# Changing a helical minibinder against a FliD-like flagellar protein

The starting design was a 64-residue minibinder that laid two helices against lateral flagellar hook associated protein 2 (FliD-like) from Enterobacteriaceae. All structures and binding outcomes here were computed, not measured.

Target sequence: MSIVDYGITLDSHGHLQIDSDQFNDEMAKNPDGLTSIFVGDNSMVAQMDDLINTYTDSSNGIITLRQQNIDDQMSKIQDEGDQLTDTYNANYDRYLEEYTNTLVEVYTMKASMAAFA

Starting binder: PPIRFSDLPTPEGLAEMQEELREIREDVEEASDEDGESRADAMLEAVEVFIEVVEAFEEVARAL

The two are predicted to dock like this:
Amino acid sequence: MSIVDYGITLDSHGHLQIDSDQFNDEMAKNPDGLTSIFVGDNSMVAQMDDLINTYTDSSNGIITLRQQNIDDQMSKIQDEGDQLTDTYNANYDRYLEEYTNTLVEVYTMKASMAAFA
Amino acid sequence: PPIRFSDLPTPEGLAEMQEELREIREDVEEASDEDGESRADAMLEAVEVFIEVVEAFEEVARAL
């Protein structure tokens, strides 16, 4: 039982794709087989949701920090000048590091999905 | 082109992605009450939406 049987694969660029004819053929044979893999515990949807949660968690808050603190710090930088530039750059550097790590995690998730093949 | 803030993972954008994932779960649950082609059509659409969420998140992460 694997997602490849339903036509769900990674292309040569690492992007998910689906063959609708193969999907329909396998759904006719095994209508219940995909459900737990797709939306169950430790499923494709659960892993993506967990990845997004890691990014949006207030304690991991680089995205929240970037959105709120950049808005606030850009306003204050206009008032205060040079001292806020170093804080902004440090936050941006941490943000870029988090995104690089996230790309690795996305590719790891895609490889895990392919392992259900 | 200018820096694409719409491409960055904002709290609102990520919340929208998670709402899509929640809707996928609901749609799959509702599809389990369907039979035959109706279930297959609903499941296919749910997988296609999931693929779009993954691609949207990956694009935002790559736009740094």
């Amino acid at each position: 039982m694997s997602i490849v049987d339903y036509g769900i694969t990674l292309d040569s660029h690492g992007h998910l794709q689906i063959d609708s004819d193969q999907f329909n053929d396998e759904m006719a044979k095994n209508p219940d087989g995909l459900t737990s893999i797709f939306v169950g515990d430790n499923s494709m949807v659960a892993q993506m949701d967990d990845l997004i949660n890691t990014y949006t968690d207030s304690s991991n808050g680089i995205i929240t920090l970037r959105q709120q603190n950049i808005d606030d710090q850009m306003s204050k930088i206009q008032d205060e000048g040079d001292q806020l530039t170093d804080t902004y750059n440090a936050n941006y550097d941490r943000y870029l590091e988090e995104y690089t790590n996230t790309l690795v995690e996305v590719y790891t998730m895609k490889a895990s999905m392919a392992a259900f093949a | 082109p200018p820096i694409r803030f719409s491409d960055l993972p904002t709290p609102e954008g990520l919340a929208e992605m998670q709402e899509e994932l929640r809707e996928i779960r609901e749609d799959v649950e509702e599809a389990s009450d369907e039979d035959g082609e109706s279930r297959a059509d609903a499941m296919l659409e749910a997988v296609e939406v999931f693929i779009e969420v993954v691609e949207a998140f990956e694009e935002v992460a790559r736009a740094l």

The binder's first helix ran along target Phe38, Val45 and Ile52. Its second covered a hydrophobic stretch including target Leu16, Ile18, Phe23 and Met48, with salt bridges toward either end. Each step changed the current lead, initially this design.

## Arg39→Ala + Phe50→His + Val54→Ser + Arg62→Asn

Binder Arg39 formed a salt bridge with target Asp32, Phe50 and Val54 met the patch around target Met48, and Arg62 only grazed the surface. The changes rendered the binder far less potent in the prediction, with no reliable pose. Polar side chains on that greasy patch probably hurt, as may the missing salt bridge.

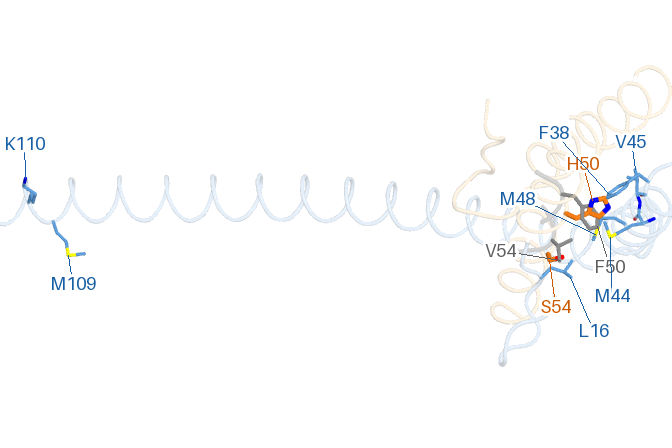
Phe50→His and Val54→Ser by target Leu16, Phe38 and Met48, with old side chains gray, new ones orange and target residues blue. Each close-up shows one of several predicted models, with close polar atoms joined by dashes; the text goes by what most predictions agree on, which may be fewer bonds.

## Leu8→Ala + Leu21→Ile + Val47→Arg + Glu58→Lys

Binder Leu8 had no steady contact, Leu21 lay on target Val45 and Met48, Val47 met target Ile8, Ile18 and Phe38, and Glu58 paired with target Lys110. Introducing these changes sharply decreased predicted affinity, and the binder could not be placed confidently. Burying arginine among hydrocarbons and facing lysine toward lysine were both plausible costs.

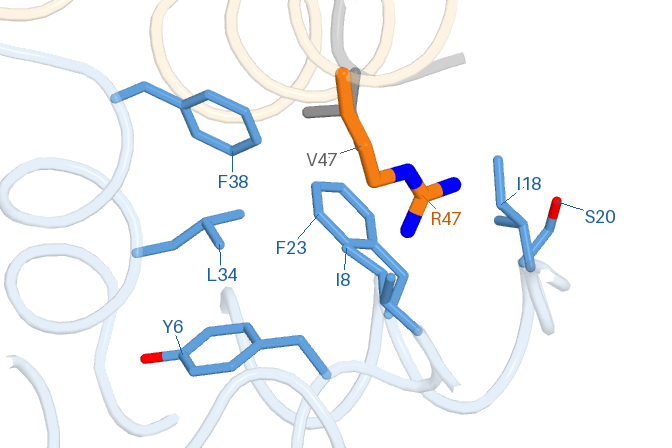
Val47→Arg near target Ile8, Ile18 and Phe38.

## Leu8→Ala + Arg39→Glu + Phe57→Tyr + Leu64→Val

Besides the free Leu8 and salt-bridged Arg39, this step changed binder Phe57, which rested on target Met48, Leu51, Ile52 and Tyr55, and Leu64, which touched target Tyr99. The variant was predicted to bind much less strongly than the current lead. No dependable pose emerged; glutamate may have repelled target Asp32.

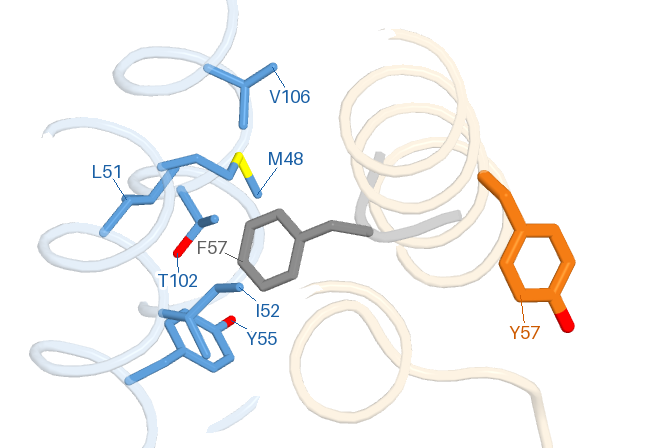
Phe57→Tyr, laid onto the earlier pose, by target Met48, Leu51 and Tyr55.

## Leu8→Phe + Glu48→Asp

Binder Leu8 held no lasting contact, and Glu48 merely brushed target Ile18. The pair was expected to lower binding greatly, and its placement was uncertain. The contacts did not explain this, though aspartate does favor helices less than glutamate.

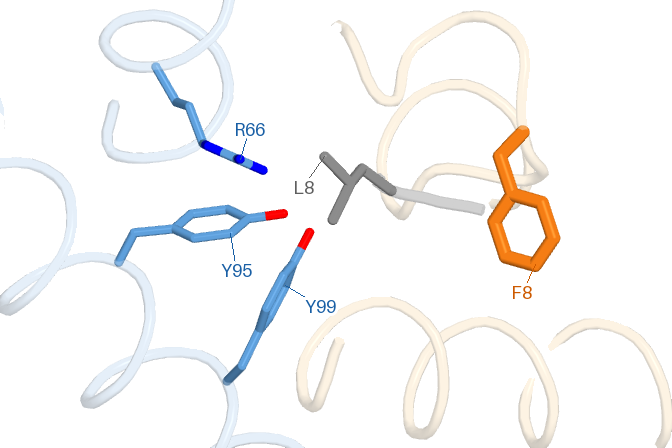
Leu8→Phe, laid onto the earlier pose, near target Arg66, Tyr95 and Tyr99.

## Gln18→Met + Arg39→Lys + Val47→Met + Glu58→Ser

Binder Gln18 hydrogen-bonded to target Asp49 and Asn53, Val47 sat against target Ile18 and Phe38, and Arg39 and Glu58 made the salt bridges. The modelled interface came out far worse than the current lead's.

The pose shifted. Binder Met18 touched target Ile52 and Asn53 without hydrogen bonding, Met47 lost target Ile18, and both salt bridges vanished, although Lys39 still bonded to the backbone of target Pro31. Shedding so much polar pairing probably contributed.

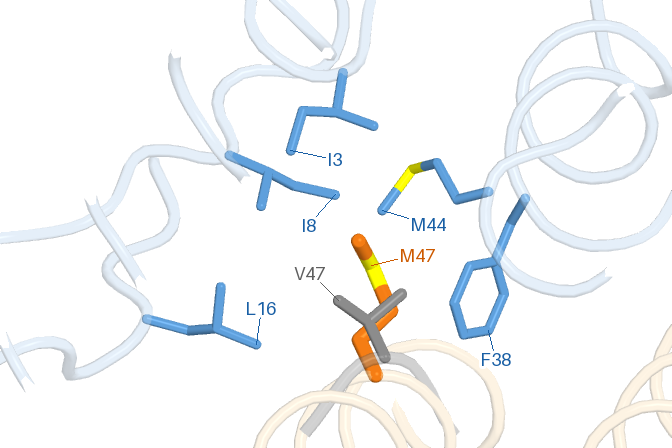
Val47→Met by target Ile8 and Phe38, with the old binder laid onto the new pose.

## Pro11→Glu + Phe50→Tyr

Binder Pro11 leaned on target Ile63, and Phe50 nestled among target Phe38, Met44, Val45, Met48 and Met113. The changes rendered the binder more potent in the prediction, and this variant became the current lead.

Binder Tyr50 kept most of that packing, traded target Met113 for Leu16 and hydrogen-bonded to the backbone of target Met44. Glu11 made no steady contact. A large ring whose hydroxyl found a partner seemed the likelier benefit, but neither change was tested alone.

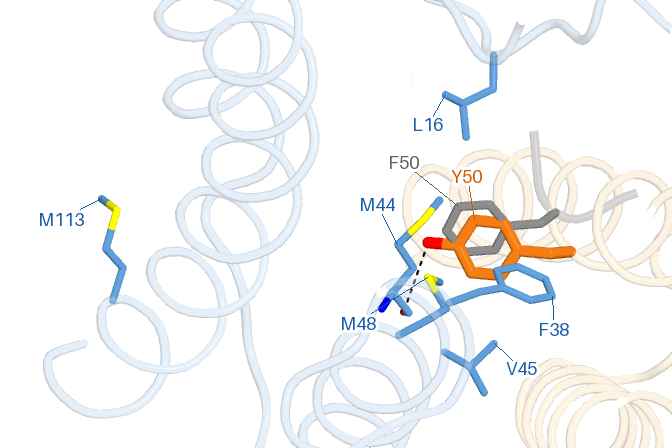
Phe50→Tyr among target Leu16, Phe38, Met44 and Met48.

## Ile24→Val + Glu55→Arg + Phe57→Thr + Glu58→Gln

Binder Ile24 touched target Phe38, and Phe57 covered target Met48 and Leu51. Glu55 and Glu58 now only skimmed target Leu16 and His15, respectively. Introducing the changes greatly decreased computed affinity and left no trustworthy pose. The smaller valine and threonine probably left hydrophobic surface uncovered.

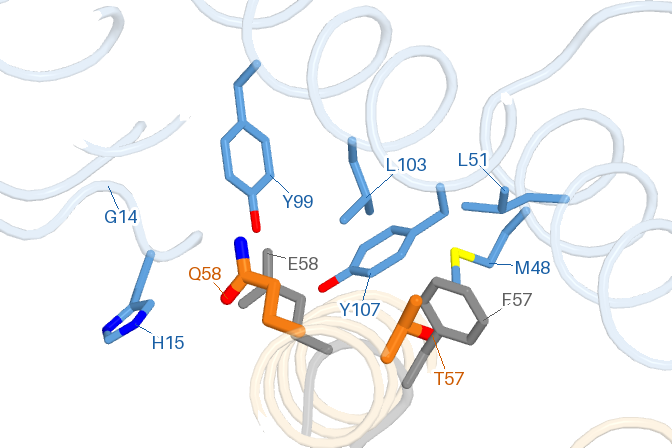
Phe57→Thr and Glu58→Gln, laid onto the earlier pose, near target His15, Met48 and Leu51.

## Phe57→Leu + Leu64→Phe

Binder Phe57 and Leu64 both lay against target Tyr55, with Phe57 also spanning target Met48, Leu51 and Ile52. This variant was predicted to bind far less strongly than the current lead.

Yet binder Leu57 kept those partners and added target Val106, while Phe64 moved to target Tyr92, Leu96 and Tyr99. Reaching more residues was not enough; perhaps leucine fitted less snugly than the ring.

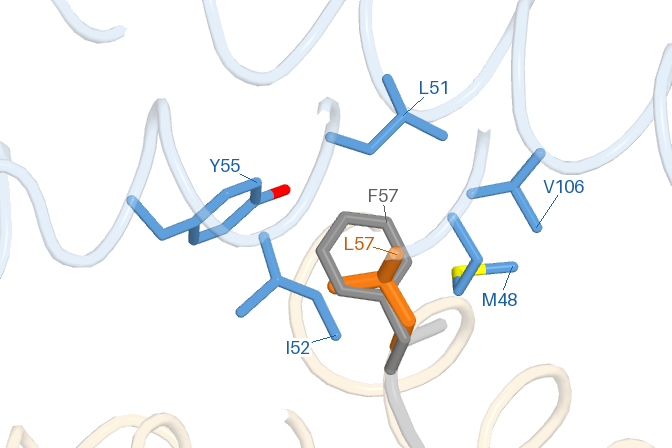
Phe57→Leu by target Met48, Ile52 and Tyr55, with the old binder laid onto the new pose.

## Glu11→Gln + Arg39→Val + Val47→Thr + Arg62→Lys

Binder Glu11 and Arg62 had no steady partners. Arg39 bonded to target Pro31, Asp32 and Thr35, and Val47 still met target Ile8, Ile18 and Phe38. The set was expected to lower binding steeply, and no pose was convincing. Valine could not replace arginine's bonds, and threonine likely brought a hydroxyl into oily surroundings.

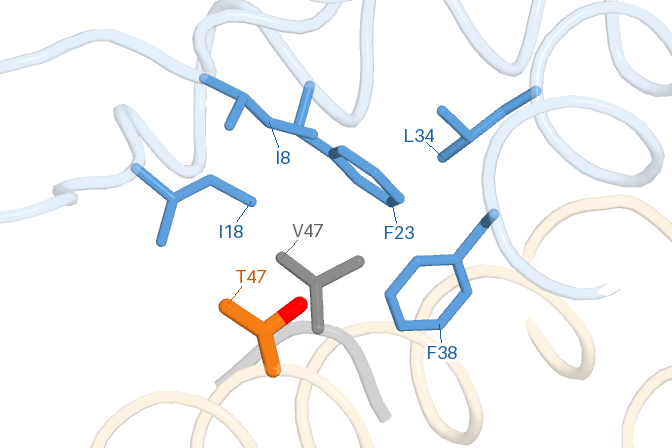
Val47→Thr, laid onto the earlier pose, by target Ile8, Ile18 and Phe38.

## Pro1→Asn + Met43→Ala + Leu44→Gln + Ala61→Glu

Binder Pro1 was free, Met43 touched target Phe23, Met27 and Leu34, Leu44 met target Ile18, Ser20 and Phe23, and Ala61 grazed target Tyr55. The modelled interface was better than the current lead's, so all these changes were carried forward.

Binder Gln44 preserved leucine's packing and hydrogen-bonded to target Ser20, while Glu61 packed and hydrogen-bonded against target Tyr55. Ala43 retained only target Phe23, and Asn1 stayed free. Pairing with the target's hydroxyls may have outweighed the lost packing, though no change was isolated.

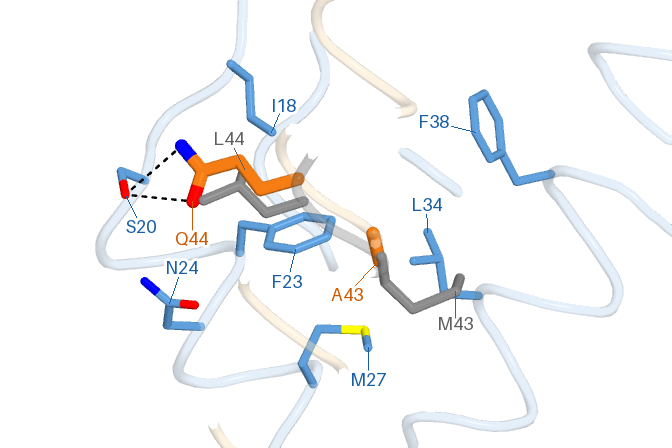
Leu44→Gln and Met43→Ala by target Ser20, Phe23 and Met27.

## Pro9→Met + Ile24→Met + Ala40→Ile + Ile51→Met

Binder Pro9 brushed target Gln67, Ile24 met target Phe38, Ala40 faced target Met27, and Ile51 lay along the target strand from Leu16 to Ile18. The changes rendered the binder much less potent in the prediction, without a settled pose. All were hydrophobic, so shape may have mattered, such as crowding at position 40.

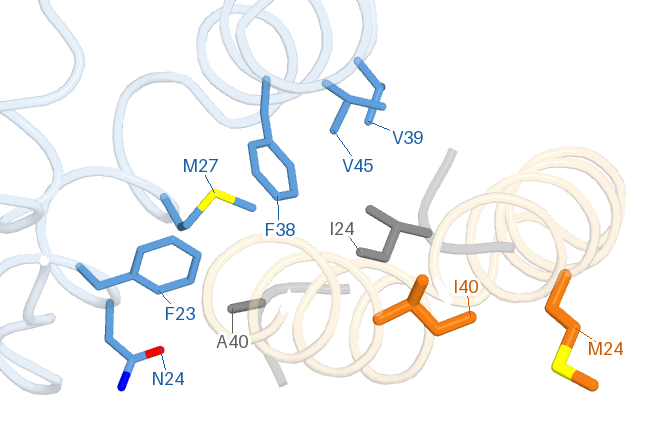
Ile24→Met and Ala40→Ile, laid onto the earlier pose, by target Met27 and Phe38.

## Leu8→Met + Arg25→Ala

Binder Leu8 still lacked a steady partner, whereas Arg25 lay against target Val39 and hydrogen-bonded to its backbone. Introducing the pair markedly decreased predicted affinity, and the pose became uncertain. Alanine probably could not reach across, although position 8 may have contributed.

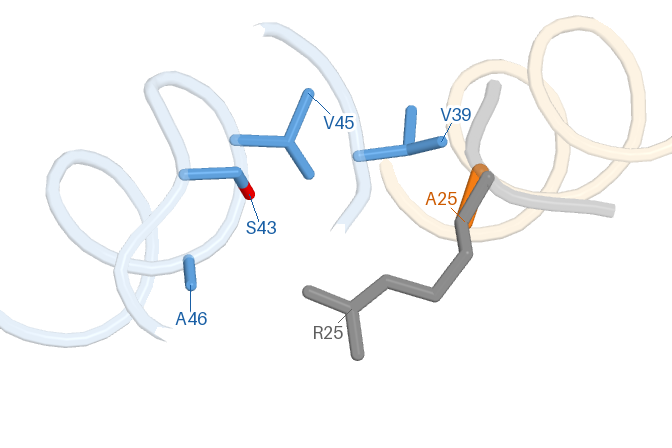
Arg25→Ala, laid onto the earlier pose, near target Val39 and Val45.

## Leu21→Pro + Ile24→Leu + Ala40→Gln + Phe57→Met

Binder Leu21 covered target Val45, Met48 and Asp49, while Ile24, Ala40 and Phe57 met target Phe38, Met27 and Tyr55, respectively. The variant was computed to bind far less strongly than the current lead and had no reliable placement. Proline, which interrupts helical hydrogen bonding, was the obvious suspect.

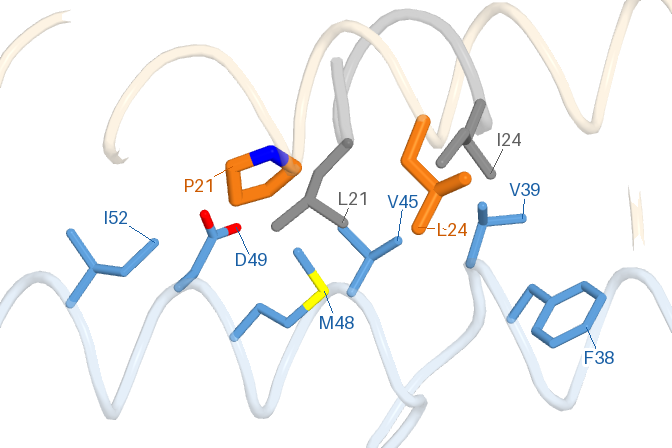
Leu21→Pro and Ile24→Leu by target Phe38, Val45 and Met48.

## Gln18→Ile + Ile24→Glu + Val47→Leu + Glu61→Leu

Binder Gln18 bonded to target Asp49 and Asn53, Glu61 bonded to target Tyr55, and Ile24 and Val47 flanked target Phe38. These changes were expected to lower binding severely, and no credible pose remained. Removing hydrogen-bonding groups while setting a charge against phenylalanine probably mismatched both kinds of surface.

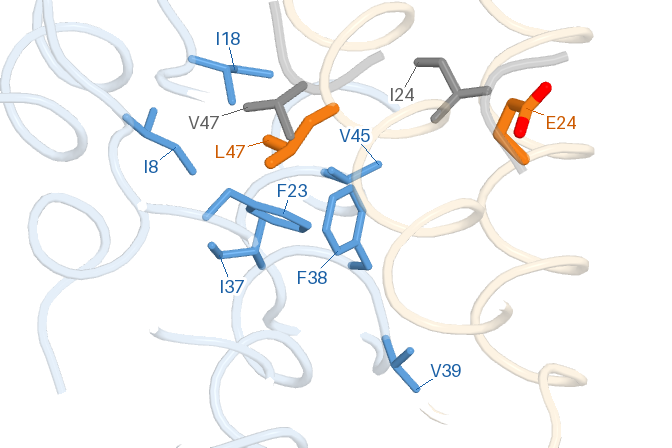
Val47→Leu and Ile24→Glu near target Ile18 and Phe38.

## Arg25→Ala + Glu55→Asp

Binder Arg25 held target Val39, while Glu55 only skimmed target His15 and Leu16. The predicted interface was far worse than the current lead's, with no dependable pose. Arg25→Ala had now fared poorly alongside different peripheral changes, suggesting, without proving, that the arginine mattered.

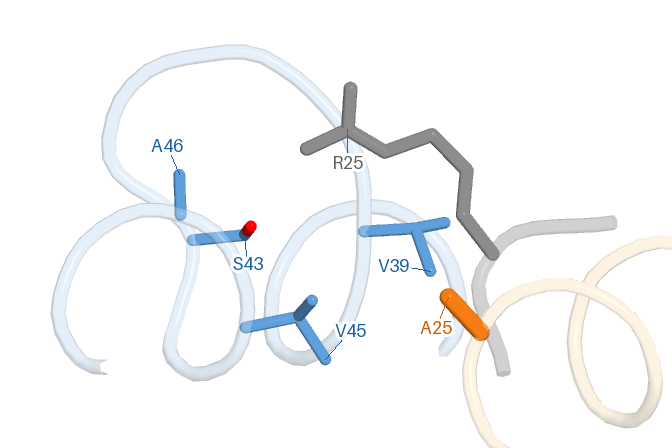
Arg25→Ala near target Val39, Ser43 and Val45.

## Thr10→Pro + Val28→Ile + Gln44→Glu + Ala63→Gln

Binder Thr10 and Ala63 had no steady contacts, Val28 met target Thr35, Phe38 and Val39, and Gln44 bonded to target Ser20. The changes rendered the binder far less potent in the prediction, and its placement was doubtful. A charge beside target Ile18 and Phe23 may have been costly, as may extra bulk at position 28.

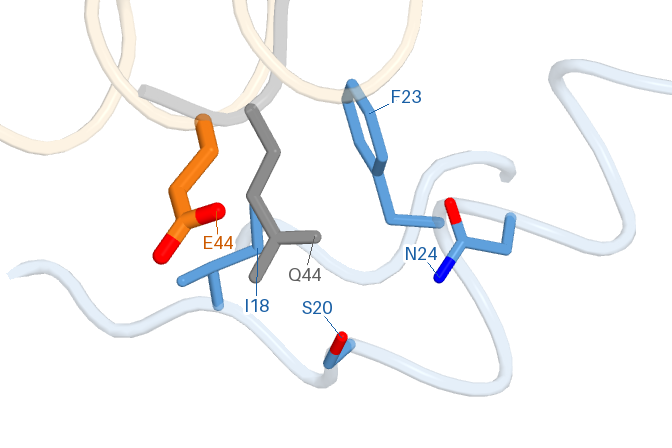
Gln44→Glu, laid onto the earlier pose, by target Ile18, Ser20 and Phe23.

## The final design and what the target wants

The best design carried Pro1→Asn + Pro11→Glu + Met43→Ala + Leu44→Gln + Phe50→Tyr + Ala61→Glu. Its interface was confidently modelled, and it was predicted to bind far better than the start.

Final binder: NPIRFSDLPTEEGLAEMQEELREIREDVEEASDEDGESRADAAQEAVEVYIEVVEAFEEVERAL

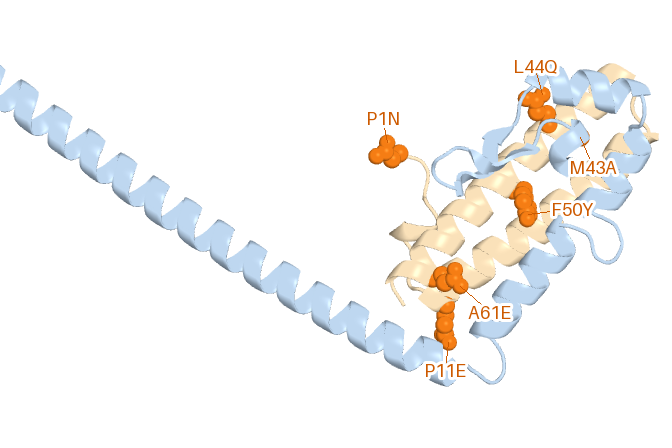
The final complex, with the target pale blue, the binder pale orange and side chains differing from the start as orange spheres.

Because changes came in groups, preferences at single positions remain inferences. The predictions favored a closely fitted hydrophobic center: binder Leu21 on target Val45 and Met48, Ile24, Val28 and Val47 around target Phe38, and Ile51 and Val54 along target Leu16. They favored large rings at binder positions 50 and 57, tyrosine and phenylalanine respectively, although Tyr50's backbone hydrogen bond was not evident in the final model.

Around that center, the predictions favored long polar side chains with specific partners: binder Gln18 with target Asp49 and Asn53, Arg25 with the target's Val39 backbone, Arg39 with target Asp32, Gln44 with target Ser20, and Glu61 with target Tyr55. Alanine sufficed at binder positions 40 and 43. The predictions argued against stripping those polar bonds, burying charge, putting proline inside a helix, or assuming that one hydrophobic side chain can stand in for another.